Student: How does an antibody grip a surface where lysines and an arginine lie beside exposed aromatic and aliphatic side chains? Charged groups need water or polar partners, while nonpolar ones prefer burial. The target posing this problem is the ribonuclease P protein component from Bacillota.

Target sequence: MQFKNGIGLKKNQDFKNVYSKGKSHANRLLVIYVLKNKLATNRVGFSVSKKVGNSVVRNRVRRLMRESFRLNCCNICSGYDIIFISRVAAKDADYASIEKAMKSLFKKAAIEIGRSKSDAKPSKQAAH

Starting antibody Fv: VH: QVQLVQSGAEVKKPGASVKVSCKASGYDIDDGTINWMRQAPGQGLEWMGWIMVLIGFTTYADKFQGRVTFTLDTSISTAYMELSRLRSDDTAVYYCARQLFVHKYFDYWGQGTLVTVSS VL: DVVMTQSPLSLPVTLGQPASISCRSSQSLLDDDGDNLVHWYLQKPGQSPQLLIYLASNRYSGVPDRFSGSGSGTDFTLKISRVEAEDVGVYYCMQTGAAPITFGQGTKLEIK

Structure prediction before any mutation:
Amino acid sequence: MQFKNGIGLKKNQDFKNVYSKGKSHANRLLVIYVLKNKLATNRVGFSVSKKVGNSVVRNRVRRLMRESFRLNCCNICSGYDIIFISRVAAKDADYASIEKAMKSLFKKAAIEIGRSKSDAKPSKQAAH
Amino acid sequence: QVQLVQSGAEVKKPGASVKVSCKASGYDIDDGTINWMRQAPGQGLEWMGWIMVLIGFTTYADKFQGRVTFTLDTSISTAYMELSRLRSDDTAVYYCARQLFVHKYFDYWGQGTLVTVSS
Amino acid sequence: DVVMTQSPLSLPVTLGQPASISCRSSQSLLDDDGDNLVHWYLQKPGQSPQLLIYLASNRYSGVPDRFSGSGSGTDFTLKISRVEAEDVGVYYCMQTGAAPITFGQGTKLEIK
């Protein structure tokens, strides 16, 4: 999968590296993992829990995430390996909900163009 | 109340395997990772790895790669750690601990499971 | 691997007096977001570890305010302003800035 500002993650080792070394943020619908790479571009992957549903439901949710990223990836900094994981609540989500959740995670991860790292300071990991 | 309850103490002979359970209650076990640590008698804490419950992804510390396996039964909110080919220096208290996706620390730990390996 | 070095390893303290425990890491634990990925745990005798301080300086819910954490980068300190009998146990710092996750050796606090 290709985007104007990046390509898809392909190798299993790249997924392992991002999960192991990357930083995660979450909201009700999505989890993001972000790991700085040494490339000029972003690489992105999408994962859907089997608990979301059958292959039809999972593929729909994956398409919503991919489309949201495609339409919004011009607003993020280059040089990151990124994985989005859908949570179970995403099974019934529409595009607007997925897009809102994804854009919120761009802010939490401090990867938006023109944002300072101080915008991410509220991520002090309070217990819920 | 968030709680992690582990299975009871075990005594094993060298070469056997042990499987320790960690049952979560008071939260959705899918909301993060379950980390496994051990503590040999009179020694400090040693991280063994974690499992990301939502998709079942595992990471093992290099020392345990090939001998340890993390598994899940999410229908009963339970994580498992199995350690094979036990040696006497595997005698330790084994702990599970929760790390939520929104956290970078372990907030709740199980009570510990003593595994004694003796000939 | 990131080495976490605690001092002292044994800390006898008189009730009501302050205590201070140092933790030094072999590499910076300050992330790009300004968070120090160091946490402090207390393991009371016969118990599992319990979280006291997260991200170097934040008290976990229910932890008394006599506990405080400070430091940045590679040097971190846990302070107890007035030691109570219930504070006896082994204190560990833990880092989550790099895999594998690693702990300090532990500091055994005792009432003398």

Tutor: All structures and binding changes here are a computational model's predictions, not measurements. HC and LC mark the antibody's heavy and light chains, other numbered residues belong to the target, and numbering is sequential along each chain. Each round modifies the incumbent, the best design so far.

Student: The first round combines HC Trp50Phe, HC Phe101Asn and LC Leu55His. What happens?

Tutor: HC Trp50 starts against Tyr19 and LC Leu55 against Lys124, while HC Phe101, in CDR-H3, covers Val31 and Tyr33 and hydrogen-bonds through its backbone to Ser24. The calculation disfavors the combination. HC Phe50 touches Tyr19 and Ser20, LC His55 disengages, and HC Asn101 keeps only the backbone bond. Lost nonpolar packing may be responsible, though no replacement is isolated.

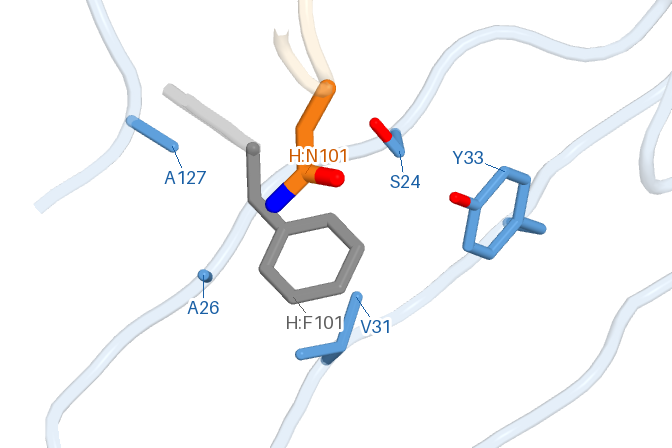
HC Phe101Asn near Ser24, Val31 and Tyr33, with the old side chain gray, the new one orange and target residues blue. Dashes in these pictures mark polar contacts in a single prediction; some don't hold up in repeat predictions, and the text doesn't count them.

Student: What about LC Leu55Gln alone, in CDR-L2?

Tutor: The leucine rests on Lys124. Its replacement is predicted to be tolerated, and the incumbent stays. Glutamine finds no lasting partner, suggesting that this contact matters little.

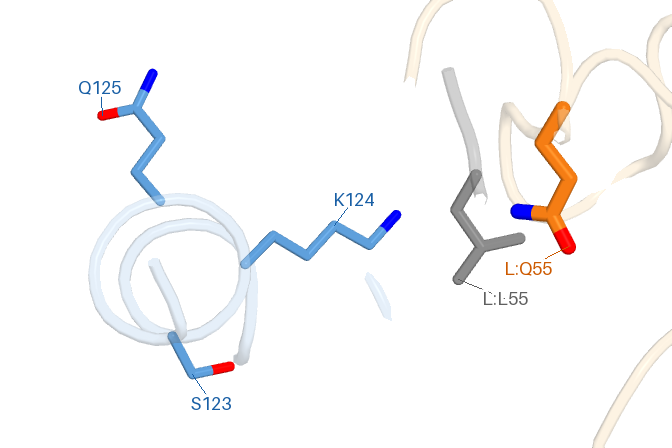
LC Leu55Gln beside target Ser123, Lys124 and Gln125.

Student: And its neighbor, LC Tyr54Leu?

Tutor: This framework tyrosine has no consistent target contact. Predicted affinity is essentially unchanged, so tyrosine remains. Leucine only grazes Gln125, probably too lightly to matter.

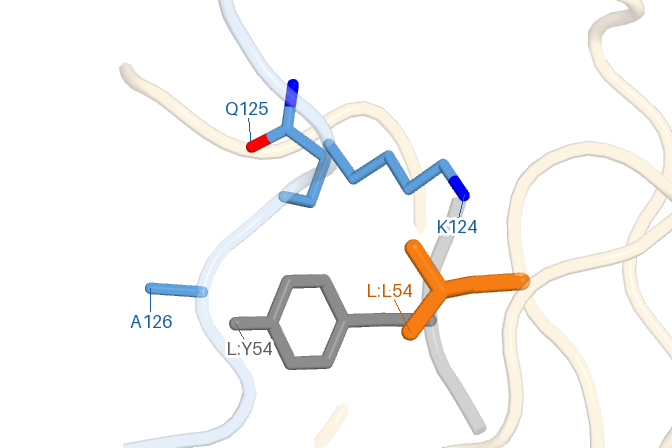
LC Tyr54Leu near target Lys124, Gln125 and Ala126.

Student: How do HC Asp30Tyr, HC Leu54Gln and HC Phe57Met fare together?

Tutor: HC Asp30 forms a salt bridge with Lys51. In CDR-H2, HC Leu54 lies against Ser49, Ile85 and Arg87, its backbone bonded to Ser49, and HC Phe57 covers Lys16 and Tyr19. Predicted affinity falls sharply. Tyrosine touches Lys51 without a salt bridge, glutamine exchanges Ile85 and Arg87 for a bond to the Ser86 backbone, and methionine keeps the ring's partners. The pose shifts and HC Phe101 loses its Ser24 bond, so the damage may be spread across the interface.

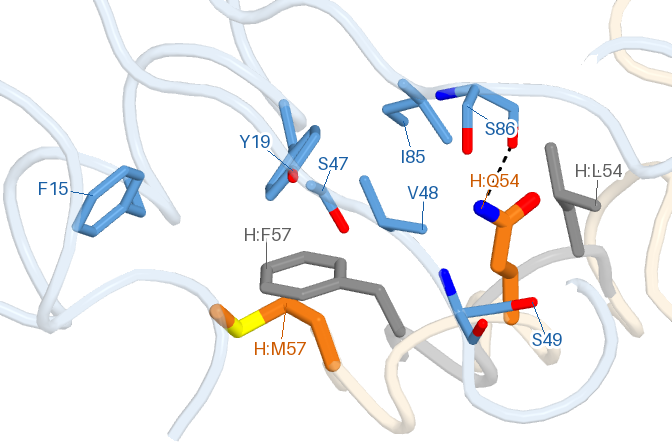
HC Leu54Gln and HC Phe57Met among target Tyr19, Ser49, Ile85 and Ser86.

Student: What of HC Leu54Thr, HC Ile55Tyr and LC Tyr54Asp?

Tutor: Beside HC Leu54, with the contacts just described, HC Ile55 meets Tyr19, Ser49 and Ile85; LC Tyr54 has no regular partner. The set is predicted to be severely damaging. No reliable binding arrangement emerges, so new contacts cannot be read. Crowding in CDR-H2 is one possibility.

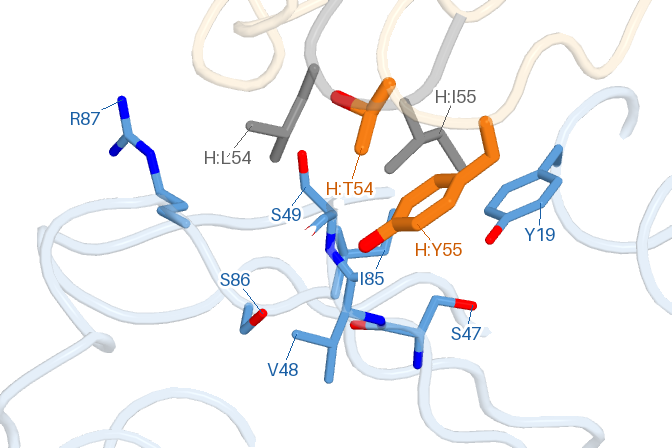
HC Ile55Tyr and HC Leu54Thr with target Tyr19, Ser49 and Ile85.

Student: How does HC Asp31Met, in CDR-H1, compare?

Tutor: The aspartate forms a salt bridge with Arg87. The calculation is about neutral, and the starting design remains the incumbent. Methionine lies along Arg87, perhaps making up in packing what it loses in charge pairing.

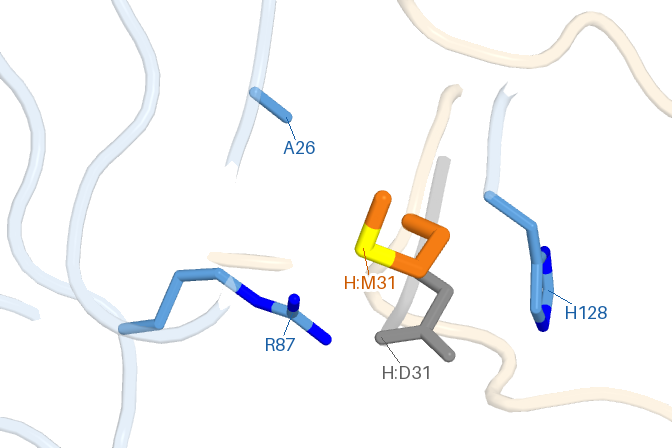
HC Asp31Met near target Ala26, Arg87 and His128.

Student: And HC Met52Leu?

Tutor: This CDR-H2 methionine touches Tyr19, Tyr33 and Ile85. Leucine is favored by the calculation and joins the incumbent. It keeps both tyrosines but loses Ile85, so contacts alone do not explain the gain. A less flexible side chain may cost less to immobilize.

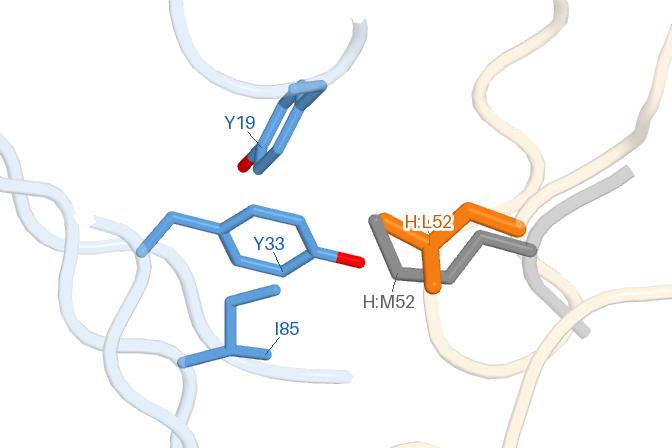
HC Met52Leu among target Tyr19, Tyr33 and Ile85.

Student: What does LC Gly97Ala do?

Tutor: This CDR-L3 glycine has no stable target contact. Predicted affinity holds level, and glycine stays. Alanine finds no partner either, which probably explains the indifference.

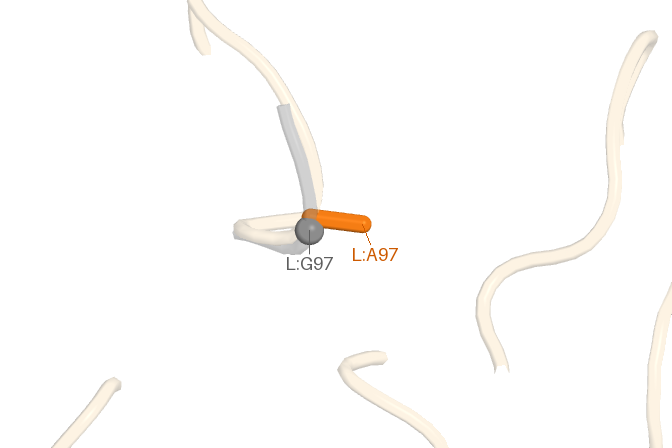
LC Gly97Ala, with the old binder overlaid on the new pose and no target residue close enough to draw.

Student: Next come HC Leu54Val, LC Asp31Trp and LC Leu55Val. What follows?

Tutor: HC Leu54 contacts Ser49, Ile85 and Arg87, LC Asp31 in CDR-L1 pairs with the charge of Lys23, and LC Leu55 touches Lys124. Predicted affinity rises, and all three replacements carry forward. HC Val54 retains the Ser49 bond and Ile85 packing, LC Val55 has no steady partner, and LC Trp31 spreads across Lys21, Lys23 and Leu35. Lysine's hydrocarbon stem can suit an aromatic ring, but this round cannot apportion credit.

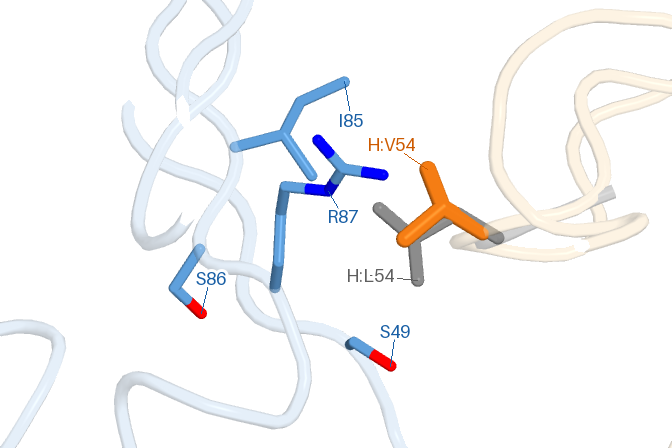
HC Leu54Val beside target Ser49, Ile85 and Arg87.

Student: How does LC Gly97Ala behave on this background?

Tutor: Glycine still sits clear of the target, and the calculation again shows no real preference. Alanine apparently has nothing within reach and is not kept.

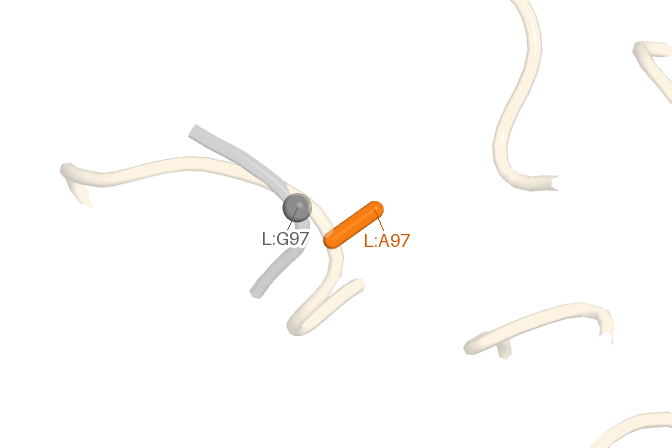
LC Gly97Ala, with no target residue near enough to show.

Student: What about HC Trp50His?

Tutor: The tryptophan leans on Tyr19. Histidine is predicted to stabilize the complex and enters the incumbent. It merely brushes Tyr19 and Ser20, while LC Leu37 gains contact with Lys23. Perhaps a smaller ring lets neighboring loops settle, though its own contacts offer little explanation.

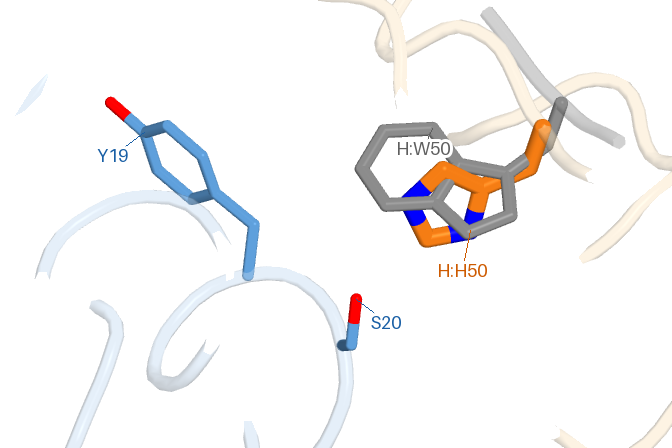
HC Trp50His next to target Tyr19 and Ser20.

Student: And HC Arg98Tyr with LC Asp32Thr and LC Leu37Phe?

Tutor: HC Arg98 has no persistent target contact, LC Asp32 skims Lys36 and Tyr80, and LC Leu37 meets Lys23. The calculation strongly disfavors this set. HC Tyr98 remains unengaged, threonine skims only Lys36, and phenylalanine still meets Lys23. These small differences do not account for the drop; disturbed loop support within the antibody might.

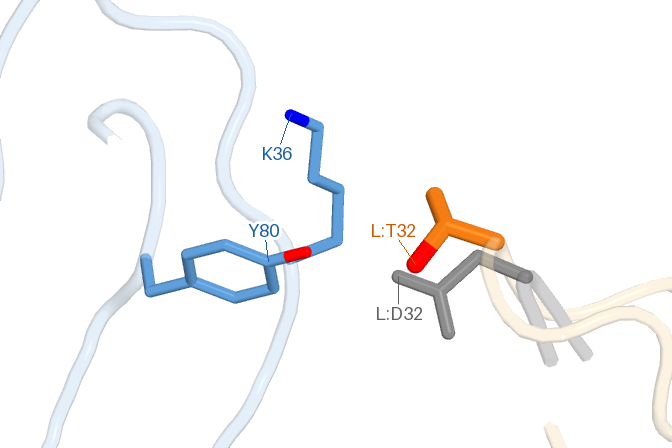
LC Asp32Thr near target Lys36 and Tyr80.

Student: What happens with the reversal HC Val54Leu?

Tutor: Valine touches Ile85 and bonds through its backbone to Ser49. Leucine is predicted to be tolerated without clear benefit, so valine stays. Packing against Ser49 and Arg87 returns but seems to add little, which also suggests valine was not the source of the earlier combined gain.

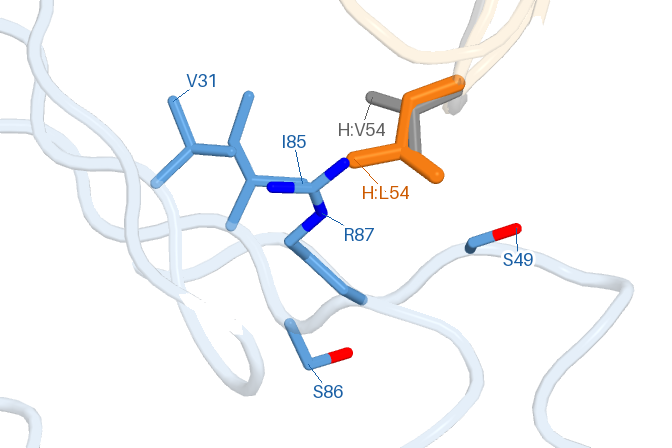
HC Val54Leu among target Ser49, Ile85 and Arg87.

Student: Suppose HC Val54Leu comes with HC Phe57Arg and HC Tyr105Phe?

Tutor: Beyond valine's contacts, HC Phe57 now covers Asn12, Phe15, Lys16 and Tyr19, while HC Tyr105 rests on Gln125 and hydrogen-bonds to the backbones of Gln125 and Ala126. The trio is predicted to destabilize the complex greatly, leaving no trustworthy pose. Since leucine alone is tolerated, suspicion falls on the positive charge introduced near Lys16, the missing tyrosine hydroxyl, or both.

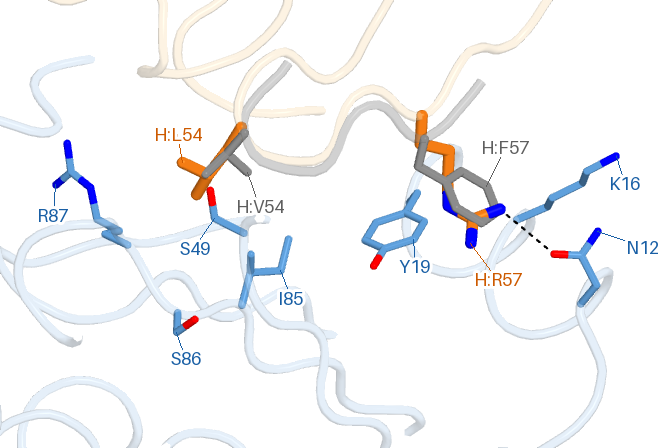
HC Val54Leu and HC Phe57Arg with target Lys16, Tyr19, Ser49 and Ile85.

Student: And HC Val54Tyr by itself?

Tutor: Again valine begins with Ile85 and its Ser49 bond. Predicted affinity falls steeply. Tyrosine reaches both residues, but the pose moves: HC Ile55 loses Ser47, HC Phe57 loses Phe15, and HC Phe101 loses its Ser24 bond. The ring is probably too bulky to fit without displacing the antibody.

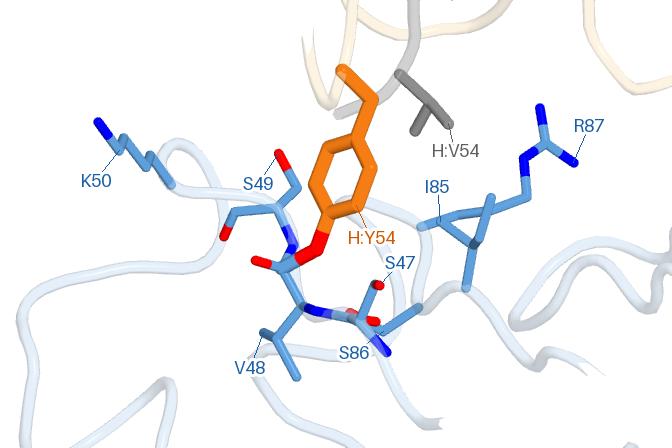
HC Val54Tyr near target Ser47, Ser49 and Ile85.

Student: What does the reversal LC Trp31Asp show?

Tutor: Tryptophan spans Lys21, Gly22, Lys23 and Leu35. Aspartate is predicted to be damaging, so tryptophan stays. The original Lys23 salt bridge returns and LC Asp32 pairs with Lys36, but LC Asp35 and LC Leu37 lose their hold on Lys23. Broad packing seems worth more here than another carboxylate, supporting tryptophan's part in the earlier gain.

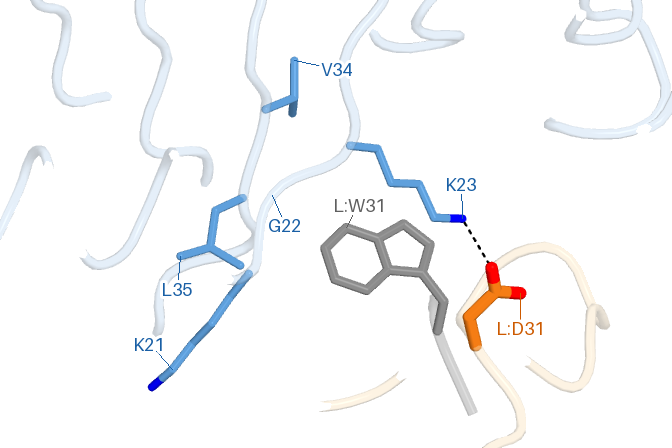
LC Trp31Asp beside target Lys21, Gly22, Lys23 and Leu35.

Student: How about HC Asp107Glu, LC Asp35Phe and LC Ala99His?

Tutor: HC Asp107 lacks a regular target partner, LC Asp35 forms a salt bridge with Lys23, and LC Ala99 touches Lys21. This round is disfavored by the calculation. Neither glutamate nor phenylalanine engages the target, while histidine contacts Ser20, including a backbone bond. The pose shifts, HC Asp30 gains an Arg87 salt bridge, and HC Lys104 and LC Leu37 slip off Lys23. A looser grip around that lysine is a plausible cause.

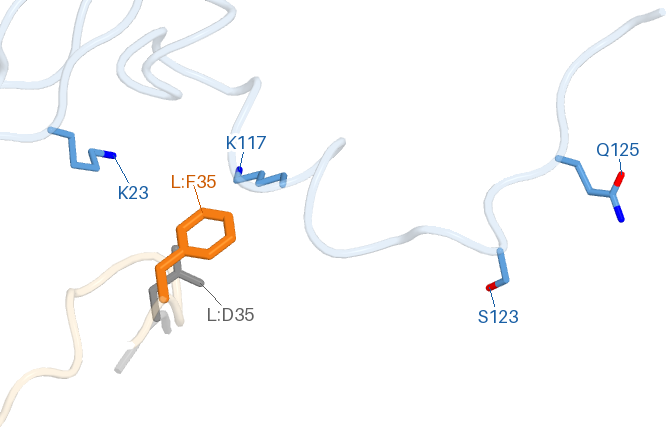
LC Asp35Phe near target Lys23, Lys117 and Gln125.

Student: Which design is best overall?

Tutor: The incumbent carrying HC Trp50His, HC Met52Leu, HC Leu54Val, LC Asp31Trp and LC Leu55Val. Its predicted affinity is far above the start's, and its interface is confidently modelled.

Final sequence: VH: QVQLVQSGAEVKKPGASVKVSCKASGYDIDDGTINWMRQAPGQGLEWMGHILVVIGFTTYADKFQGRVTFTLDTSISTAYMELSRLRSDDTAVYYCARQLFVHKYFDYWGQGTLVTVSS VL: DVVMTQSPLSLPVTLGQPASISCRSSQSLLWDDGDNLVHWYLQKPGQSPQLLIYVASNRYSGVPDRFSGSGSGTDFTLKISRVEAEDVGVYYCMQTGAAPITFGQGTKLEIK

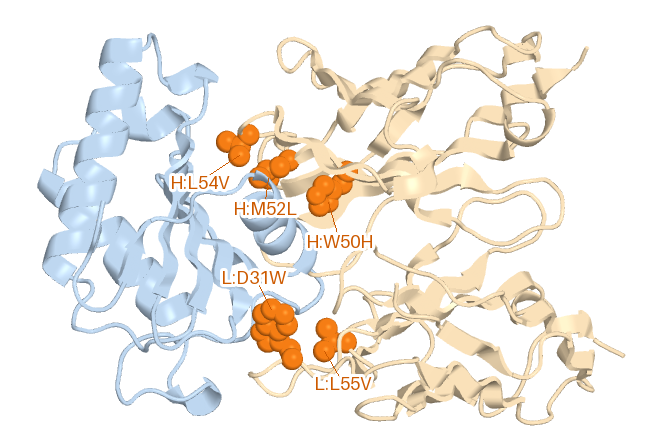
The whole final complex, with the target pale blue, the binder pale orange and side chains differing from the start as orange spheres.

Student: So what does this target want from a binder?

Tutor: The predictions favor a nonpolar core over Tyr19, Val31, Tyr33 and Ile85, built from aliphatic HC Leu52 and HC Ile55, valine or leucine at HC 54, and the rings of HC Phe57 and HC Phe101. Beside it, histidine is preferred to tryptophan at HC 50. Hydrogen bonds involving backbone tie the heavy chain to Ser24, Ser49, Gln125 and Ala126.

Around Lys23, they favor a broad aromatic at LC 31, with LC Asp33 and LC Asp35 supplying negative charge. HC Asp30 and HC Asp31 pair with Lys51 and Arg87, although methionine serves about equally at HC 31. LC 54, LC 55 and LC 97 tolerate the single replacements tried.

They argue against tyrosine at HC 54 and aspartate at LC 31. Making the core polar, or removing LC Asp35 or the HC Tyr105 hydroxyl, also looks risky, though that evidence comes only from combined replacements.